Biochemist: A largely helical surface that mixes charged, polar and greasy side chains poses a problem: a binder must cover the greasy parts while replacing the hydrogen bonds that polar groups make with water. Here the surface belongs to a cytoplasmic protein from Enterobacteriaceae, and the binder is a nanobody.

The target is: MIMNFLKAYNDFKESLNGTDSYVVLERNMTLLINEDQRNAAIYFTIRRFAHTYVLLYADQAVTTEFADDVKYEMQQYLNITLQVVNNEYSPERSWVALNKIIIDYEHSKKIF

The starting nanobody is: EVQLVESGGGLVQPGGSLRLSCAASGFRLDFYIMHWVRQAPGKGLEWIGRIFVDGGTEYAPSLKSLVTISRDNSKNTLYLQMNSLRAEDTATYYCVRTDYSDTGGPVFHWGQGTTVTVSS

The predicted pose of the binder on its target:
């Protein structure tokens, strides 16, 4: 199966806000690490975030508001990733973009 | 919905300075590459510059010493500072967000524009 980031991006964007969406995202990032190795670091980062959400909230009741807020944050990280994948950034700026995603995630109270 | 509303245009004398604003809603500015573009009367579109997610900027070479793009993430507002204005800077100025269609082609979200007139 050939996967590209735009398909993974659109699949997540159009999905519901439950943990199944993050399982799918995790699987798609795993495929992309192998299919688009030059962006493997950012795919690994997104996969880690999705994996953590699944570990924490599979079989947990969460409010609709919480689930929507988490999905919104993940979509922002995917928007930046799309810009990187589409070569909108120099290699140096791509590194800074990855760091921004990581820093924003570390400071987000809504996810963990 | 995505909205971009430019303001701050008007009449200004040659040699003057002006700061244009672009208020964004429906999305966070610091997650997108944002552009300023202008169109002089009877002319085509001219790219002025862009601001990256990290706050770094890039400008058209002819304008690099005359303009500065910045943003205030707390106000979700993009700025264009223009200095040493000349008659040829008379134009409608637009802020632009690049997005992508489901097929991966670029899609542009434009503001309504704000008009700058440089005249004695």
């Amino acid at each position: 199966m050939i996967m590209n980031f735009l398909k993974a991006y659109n699949d997540f964007k159009e999905s519901l806000n439950g943990t199944d969406s993050y399982v799918v995202l995790e699987r798609n990032m795993t495929l992309l690490i192998n299919e688009d190795q030059r962006n493997a670091a950012i795919y690994f980062t997104i996969r880690r975030f999705a994996h953590t959400y699944v570990l924490l909230y599979a079989d947990q009741a969460v409010t609709t508001e919480f689930a929507d807020d988490v999905k919104y944050e993940m979509q922002q990280y995917l928007n930046i990733t799309l810009q990187v994948v589409n070569n909108e950034y120099s290699p140096e700026r791509s590194w800074v973009a990855l760091n921004k995603i990581i820093i924003d995630y570390e400071h987000s109270k809504k996810i963990f | 919905e995505v909205q971009l509303v430019e303001s701050g245009g008007g009449l200004v004398q040659p040699g003057g300075s002006l700061r244009l604003s672009c208020a964004a809603s429906g999305f966070r500015l610091d997650f997108y590459i944002m552009h300023w573009v202008r169109q002089a009367p009877g002319k085509g579109l001219e790219w002025i510059g862009r601001i990256f997610v990290d706050g770094g900027t890039e400008y058209a070479p002819s304008l690099k010493s005359l303009v500065t793009i910045s943003r205030d993430n707390s106000k979700n507002t993009l700025y264009l500072q223009m200095n040493s204005l000349r008659a040829e800077d008379t134009a409608t100025y637009y802020c632009v967000r690049t997005d992508y269609s489901d097929t991966g082609g670029p899609v542009f979200h434009w503001g309504q524009g704000t008009t700058v007139t440089v005249s004695s």

How are the mutants judged?

Structural biologist: Each is made from the running best and compared with it. All structures and outcomes here are computed predictions, not measurements. Mutations are always in the nanobody, and numbering is sequential along each chain, with no antibody scheme.

Biochemist: What happens with Asp30 to Ser in CDR1 and Thr57 to Ile in CDR2?

Structural biologist: Predicted binding is weaker, so the start remains the running best. Neither design can be placed reliably on the target, so contacts cannot explain the difference.

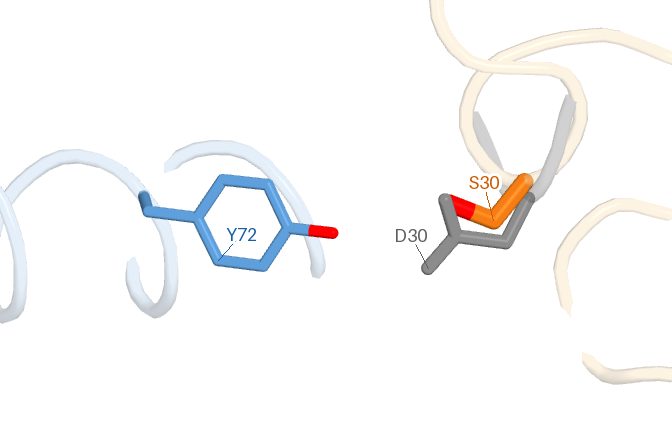
Asp30 to Ser near target Tyr72, with the old binder laid onto the new pose, the old side chain gray, the new one orange and the target blue. Only one of the repeated predictions is pictured each time, with dashes for its possible hydrogen bonds; the discussion ignores those that don't recur across predictions.

Biochemist: And Phe31 to Tyr in CDR1, with Gly56 to Lys in CDR2?

Structural biologist: Predicted affinity is higher, and this mutant becomes the running best. It has a credible pose, with Tyr31 against target Gln76, Tyr77, Ile80 and Lys100. Tyr31 also makes a backbone hydrogen bond to target Gln83 and a hydrogen bond to Asp104, which suits its new hydroxyl. Lys56 rests against target Arg93 despite their like charges. Tyr31 looks the likelier contributor, but the mutations come together.

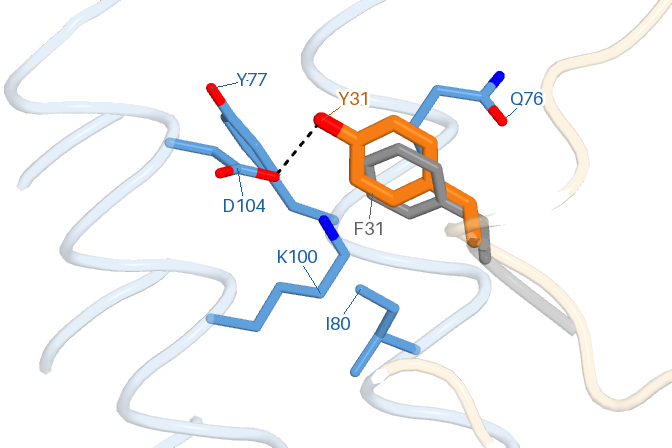
Phe31 to Tyr among target Gln76, Tyr77, Ile80, Lys100 and Asp104.

Biochemist: What about Phe27 to Tyr in CDR1 and Tyr100 to Ala in CDR3?

Structural biologist: That pair makes predicted binding far weaker, with no dependable pose. Phe27 only grazes target Tyr72, whereas Tyr100 lies against target Leu82, Asn86 and Glu88 and hydrogen bonds to that glutamate. Alanine offers neither ring nor hydroxyl, which is probably the larger loss.

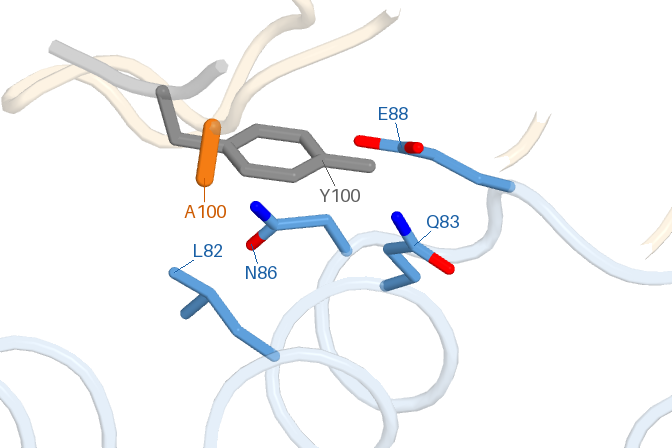
Tyr100 to Ala beside target Leu82, Gln83, Asn86 and Glu88.

Biochemist: Within CDR1, how do Arg28 to Tyr and Tyr32 to Arg fare?

Structural biologist: Predicted affinity is much lower. In the running best, Arg28 just brushes target Tyr72, while Tyr32 packs against target Asn79 and hydrogen bonds to it. A flexible, charged arginine may not reproduce that fit, though the mutant's placement is too uncertain to tell.

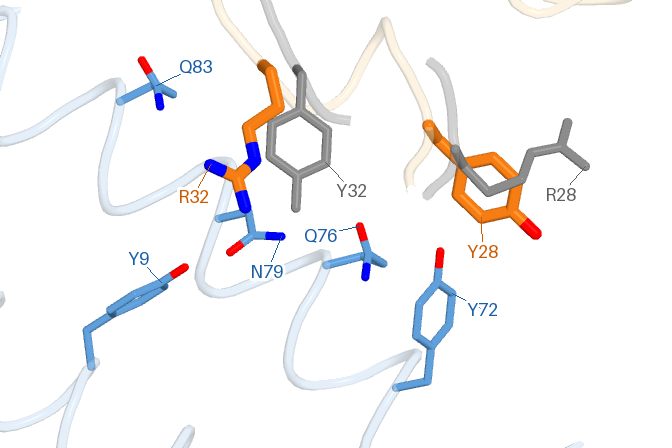
Tyr32 to Arg and Arg28 to Tyr near target Tyr72, Gln76 and Asn79.

Biochemist: Suppose the rings stay, with Phe52 to His in CDR2 and Tyr100 to Phe?

Structural biologist: Predicted binding is far weaker, and the pose becomes unreliable. Phe52 leans on target Tyr89, a contact that the smaller, more polar histidine may serve poorly. Phenylalanine at 100 lacks the hydroxyl for bonding to target Glu88. Either change could be responsible.

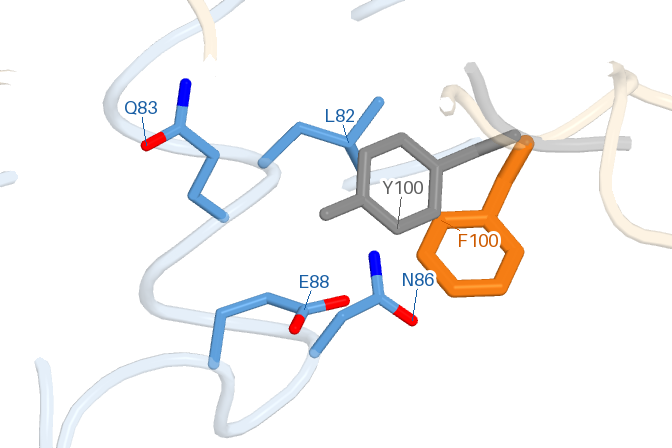
Tyr100 to Phe, overlaid on the earlier pose, near target Leu82, Asn86 and Glu88.

Biochemist: What comes of Asp54 to Pro in CDR2 with Tyr100 to Asn?

Structural biologist: Much lower predicted affinity, and no trustworthy pose. Asp54 forms a salt bridge with target Arg93 and touches Val96. Proline removes the charge and constrains the backbone, while asparagine is probably too short to cover the patch beneath Tyr100.

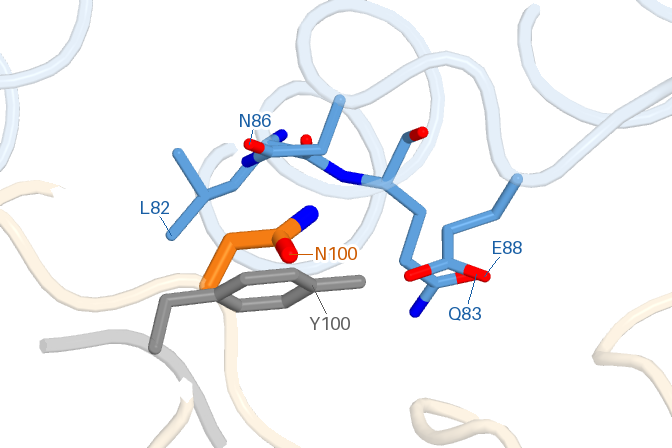
Tyr100 to Asn, overlaid on the earlier pose, beside target Leu82, Asn86 and Glu88.

Biochemist: Back in CDR1, what of Phe27 to Met and Asp30 to Tyr?

Structural biologist: Predicted binding is weaker, and the placement is uncertain. Phe27 has little contact to lose, but Asp30 packs against target Lys100 and forms a salt bridge with it. I suspect that pairing outweighs any repulsion from nearby target Asp104.

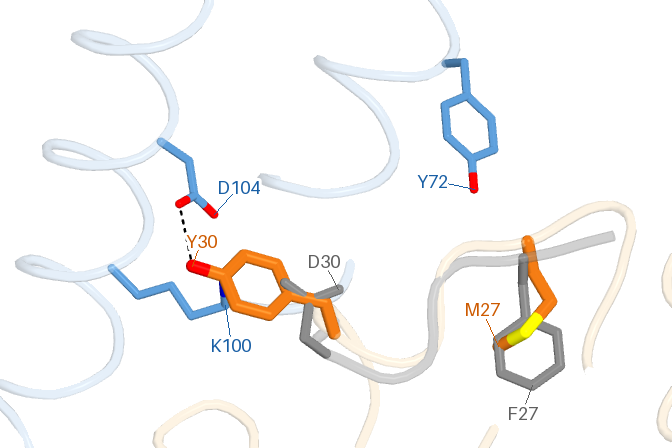
Asp30 to Tyr and Phe27 to Met with target Tyr72, Lys100 and Asp104.

Biochemist: How about Tyr100 to His and Ser101 to Tyr, neighbors in CDR3?

Structural biologist: The mutant has far lower predicted affinity and no convincing pose. Histidine may fail to span target Leu82, Asn86 and Glu88 as tyrosine does. Ser101 scarcely reaches target Leu6, and a bulky ring there could cause its own trouble.

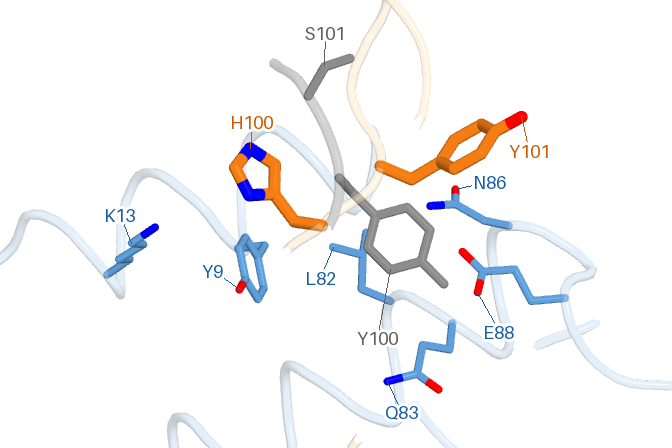
Tyr100 to His and Ser101 to Tyr near target Tyr9, Lys13, Leu82 and Glu88.

Biochemist: And Phe27 to Thr with Arg50 to Asp in CDR2?

Structural biologist: Predicted binding is much weaker, without a clear pose. Arg50 forms a salt bridge with target Glu88, so aspartate would put acid near acid. That seems more serious than losing Phe27's glancing contact, although the effects are not separated.

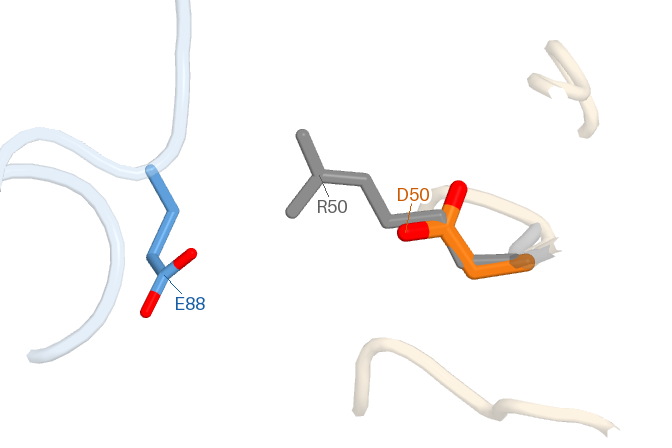
Arg50 to Asp, overlaid on the earlier pose, by target Glu88.

Biochemist: What do Asp30 to Trp and, in CDR3, Gly104 to Ser do?

Structural biologist: They leave predicted affinity far lower and the pose unresolved. Tryptophan cannot keep Asp30's salt bridge to target Lys100. The nanobody's Gly104 only skims target Leu6 and Asn86, but glycine may allow a loop shape that serine disfavors.

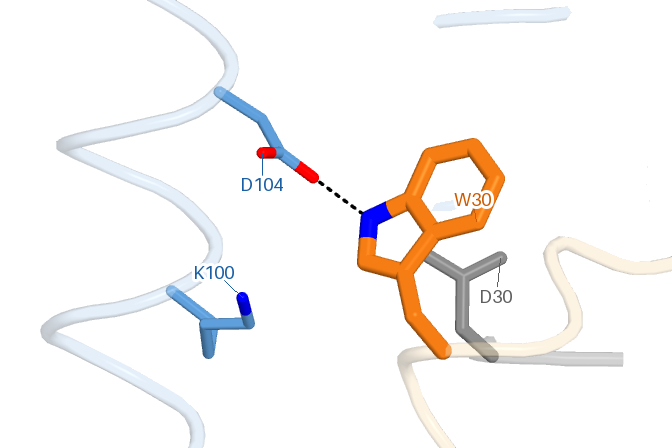
Asp30 to Trp beside target Lys100 and Asp104.

Biochemist: Take Gly26 to Glu in CDR1 and Thr98 to Ser in CDR3.

Structural biologist: Predicted binding is stronger, and both pass into the running best. Position 26 has no steady target contact before or after, and Ser98 loses threonine's faint touch on target Glu88. Elsewhere, Val53 now packs against target Ile80, and Asp102 gains a backbone hydrogen bond to target Asn10. The loops may settle differently, since the mutated residues' own contacts don't explain the gain.

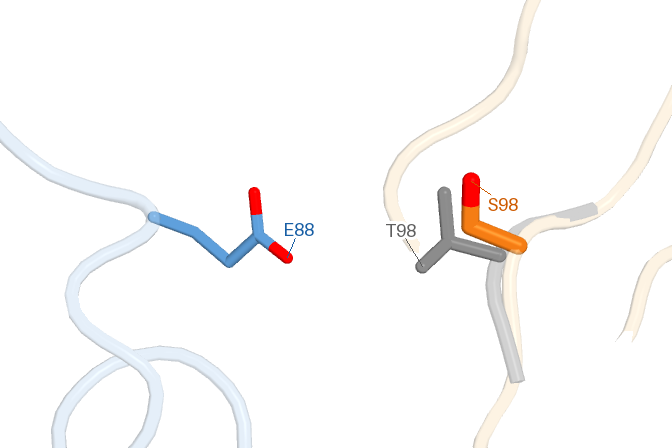
Thr98 to Ser near target Glu88.

Biochemist: What about Leu29 to Phe in CDR1 with Asp102 to Ser in CDR3?

Structural biologist: Predicted affinity is far higher, making this the running best. Ser102 keeps the backbone bond to target Asn10 while removing a negative charge near target Glu14, which plausibly relieves repulsion. Neither residue at 29 contacts the target steadily, yet neighboring Arg28 gains salt bridges to target Glu73 and Asp104 and packs against Gln76. Phe29 may reshape CDR1, so either mutation could contribute.

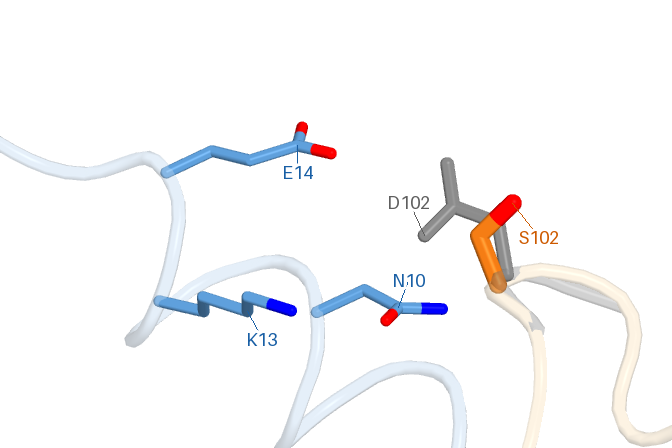
Asp102 to Ser with target Asn10, Lys13 and Glu14.

Biochemist: How does Tyr31 to Phe fare alongside Lys56 to Ser?

Structural biologist: Predicted binding is far weaker. Phe31 keeps the ring's packing but loses the hydrogen bonds to target Gln83 and Asp104. Ser56 hydrogen bonds to target Arg93 in place of lysine's packing, and that arginine gains contact with the nanobody's Phe52 and trades its salt bridge with Asp54 for one with Glu58. Arg28 also loses its bridge to target Glu73. The hydroxyl at 31 probably matters, but so might these rearrangements.

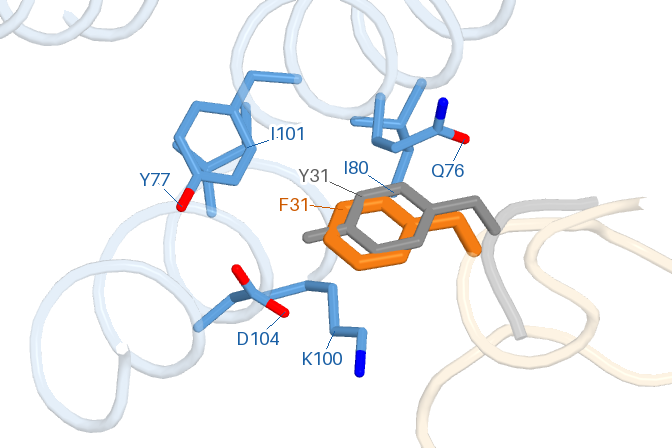
Tyr31 to Phe among target Gln76, Tyr77, Ile80, Lys100 and Asp104.

Biochemist: And Phe52 to Tyr combined with Tyr100 to Asn?

Structural biologist: This gives much lower predicted affinity. Tyr52 still meets target Tyr89, adding packing against Arg93 and hydrogen bonds to Ser90. Asn100, however, retains only target Leu82. Arg50's bridge to target Glu88 also goes, as does the packing of Asp30 on target Lys100 and Tyr31 on target Asp104. The additions apparently cannot offset those losses.

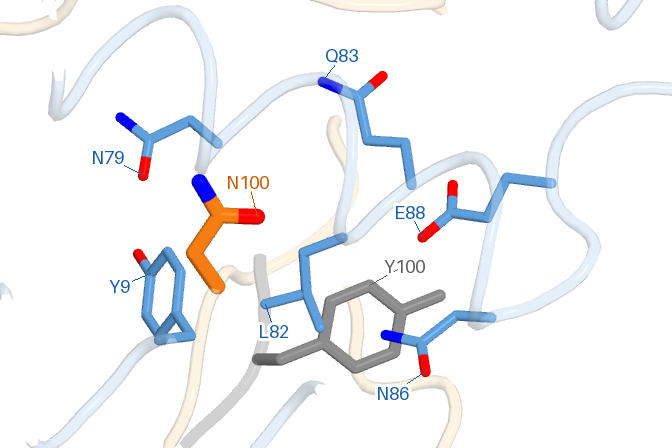
Tyr100 to Asn near target Asn79, Leu82, Asn86 and Glu88.

Biochemist: What happens with charges, Tyr31 to Glu and Tyr100 to Arg?

Structural biologist: Predicted binding is far weaker, and no reliable pose emerges. Glutamate at 31 would bring an acid toward target Ile80 and Asp104. Arginine at 100 could in principle pair with target Glu88, but both sites seem to prefer a ring that packs and hydrogen bonds.

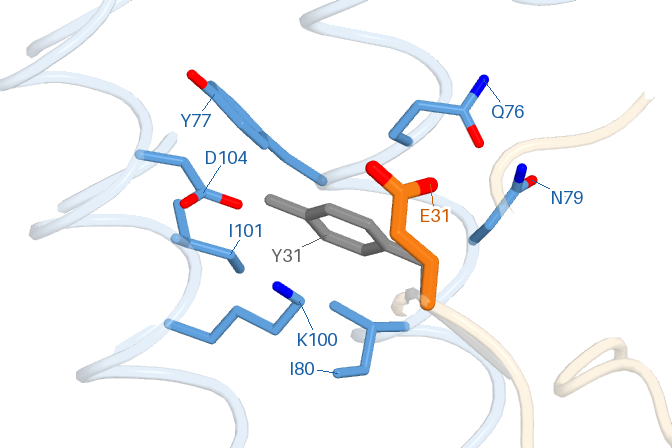
Tyr31 to Glu, overlaid on the earlier pose, among target Tyr77, Ile80, Lys100 and Asp104.

Biochemist: In CDR3, what of Ser98 to Glu and Ser102 to Asp?

Structural biologist: Predicted affinity is much lower, with the pose in doubt. Ser102 has its backbone bond to target Asn10, and aspartate would restore the negative charge near Glu14. Ser98 has no steady contact, but glutamate there might crowd the loop or repel target Glu88.

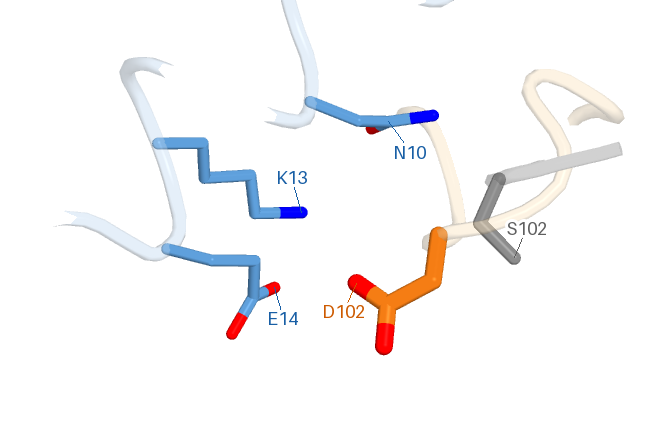
Ser102 to Asp beside target Asn10, Lys13 and Glu14.

Biochemist: And Tyr31 to Phe with Ile33 to Asn, both in CDR1?

Structural biologist: Together they make predicted binding far weaker, and the mutant cannot be placed with confidence. Phenylalanine lacks the hydroxyl for target Asp104. Ile33 nestles against target Gln83, Glu88 and Tyr89, where polar asparagine probably packs less well.

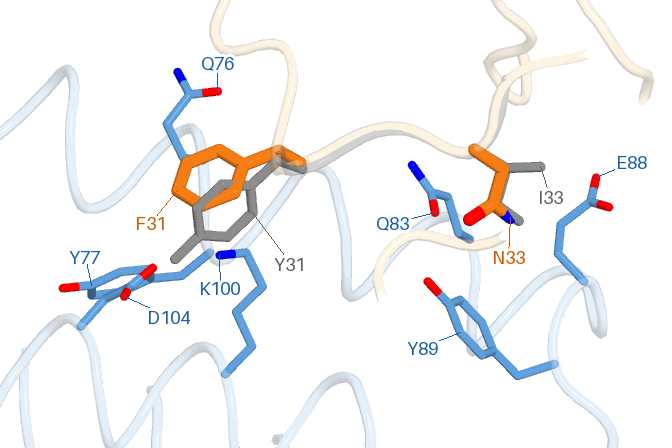
Tyr31 to Phe and Ile33 to Asn, overlaid on the earlier pose, with target Gln83, Glu88, Tyr89 and Asp104.

Biochemist: Which design comes out best overall?

Structural biologist: The one carrying Gly26 to Glu, Leu29 to Phe, Phe31 to Tyr, Gly56 to Lys, Thr98 to Ser and Asp102 to Ser. Its predicted binding is far stronger than the start's, and its interface is modelled with confidence.

Its sequence is: EVQLVESGGGLVQPGGSLRLSCAASEFRFDYYIMHWVRQAPGKGLEWIGRIFVDGKTEYAPSLKSLVTISRDNSKNTLYLQMNSLRAEDTATYYCVRSDYSSTGGPVFHWGQGTTVTVSS

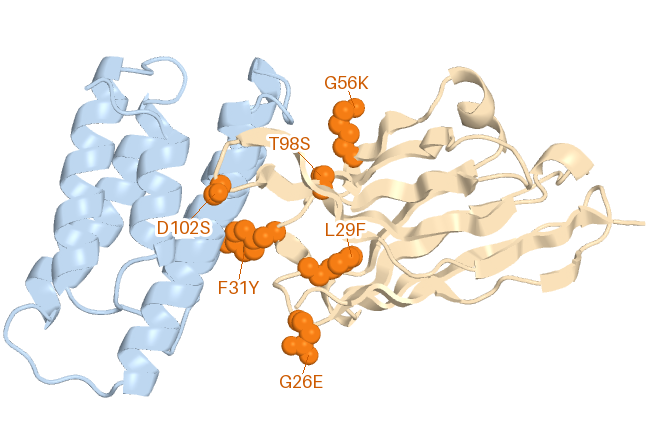
The whole final complex, with the target pale blue, the nanobody pale orange and side chains that differ from the start as orange spheres.

Biochemist: So what does this target want from a binder?

Structural biologist: The predictions favor two tyrosines that both pack and hydrogen bond: Tyr31 by target Ile80 and Asp104, and Tyr100 by target Leu82 and Glu88. Around them, Tyr32 meets target Asn79, hydrophobic Ile33 and Phe52 cover target Tyr89, and Val53 touches target Ile80.

They also favor matched charges: Arg28 with target Glu73 and Asp104, Asp30 with target Lys100, Arg50 with target Glu88, and Asp54 with target Arg93, against which Lys56 packs. Small, neutral Ser102 suits the spot by target Asn10 and Glu14.

They disfavor replacing those tyrosines, even with other aromatics, breaking the salt bridges, or putting acids at 50, 98 or 102. Because every mutant carries two mutations, each preference at a single position remains an inference.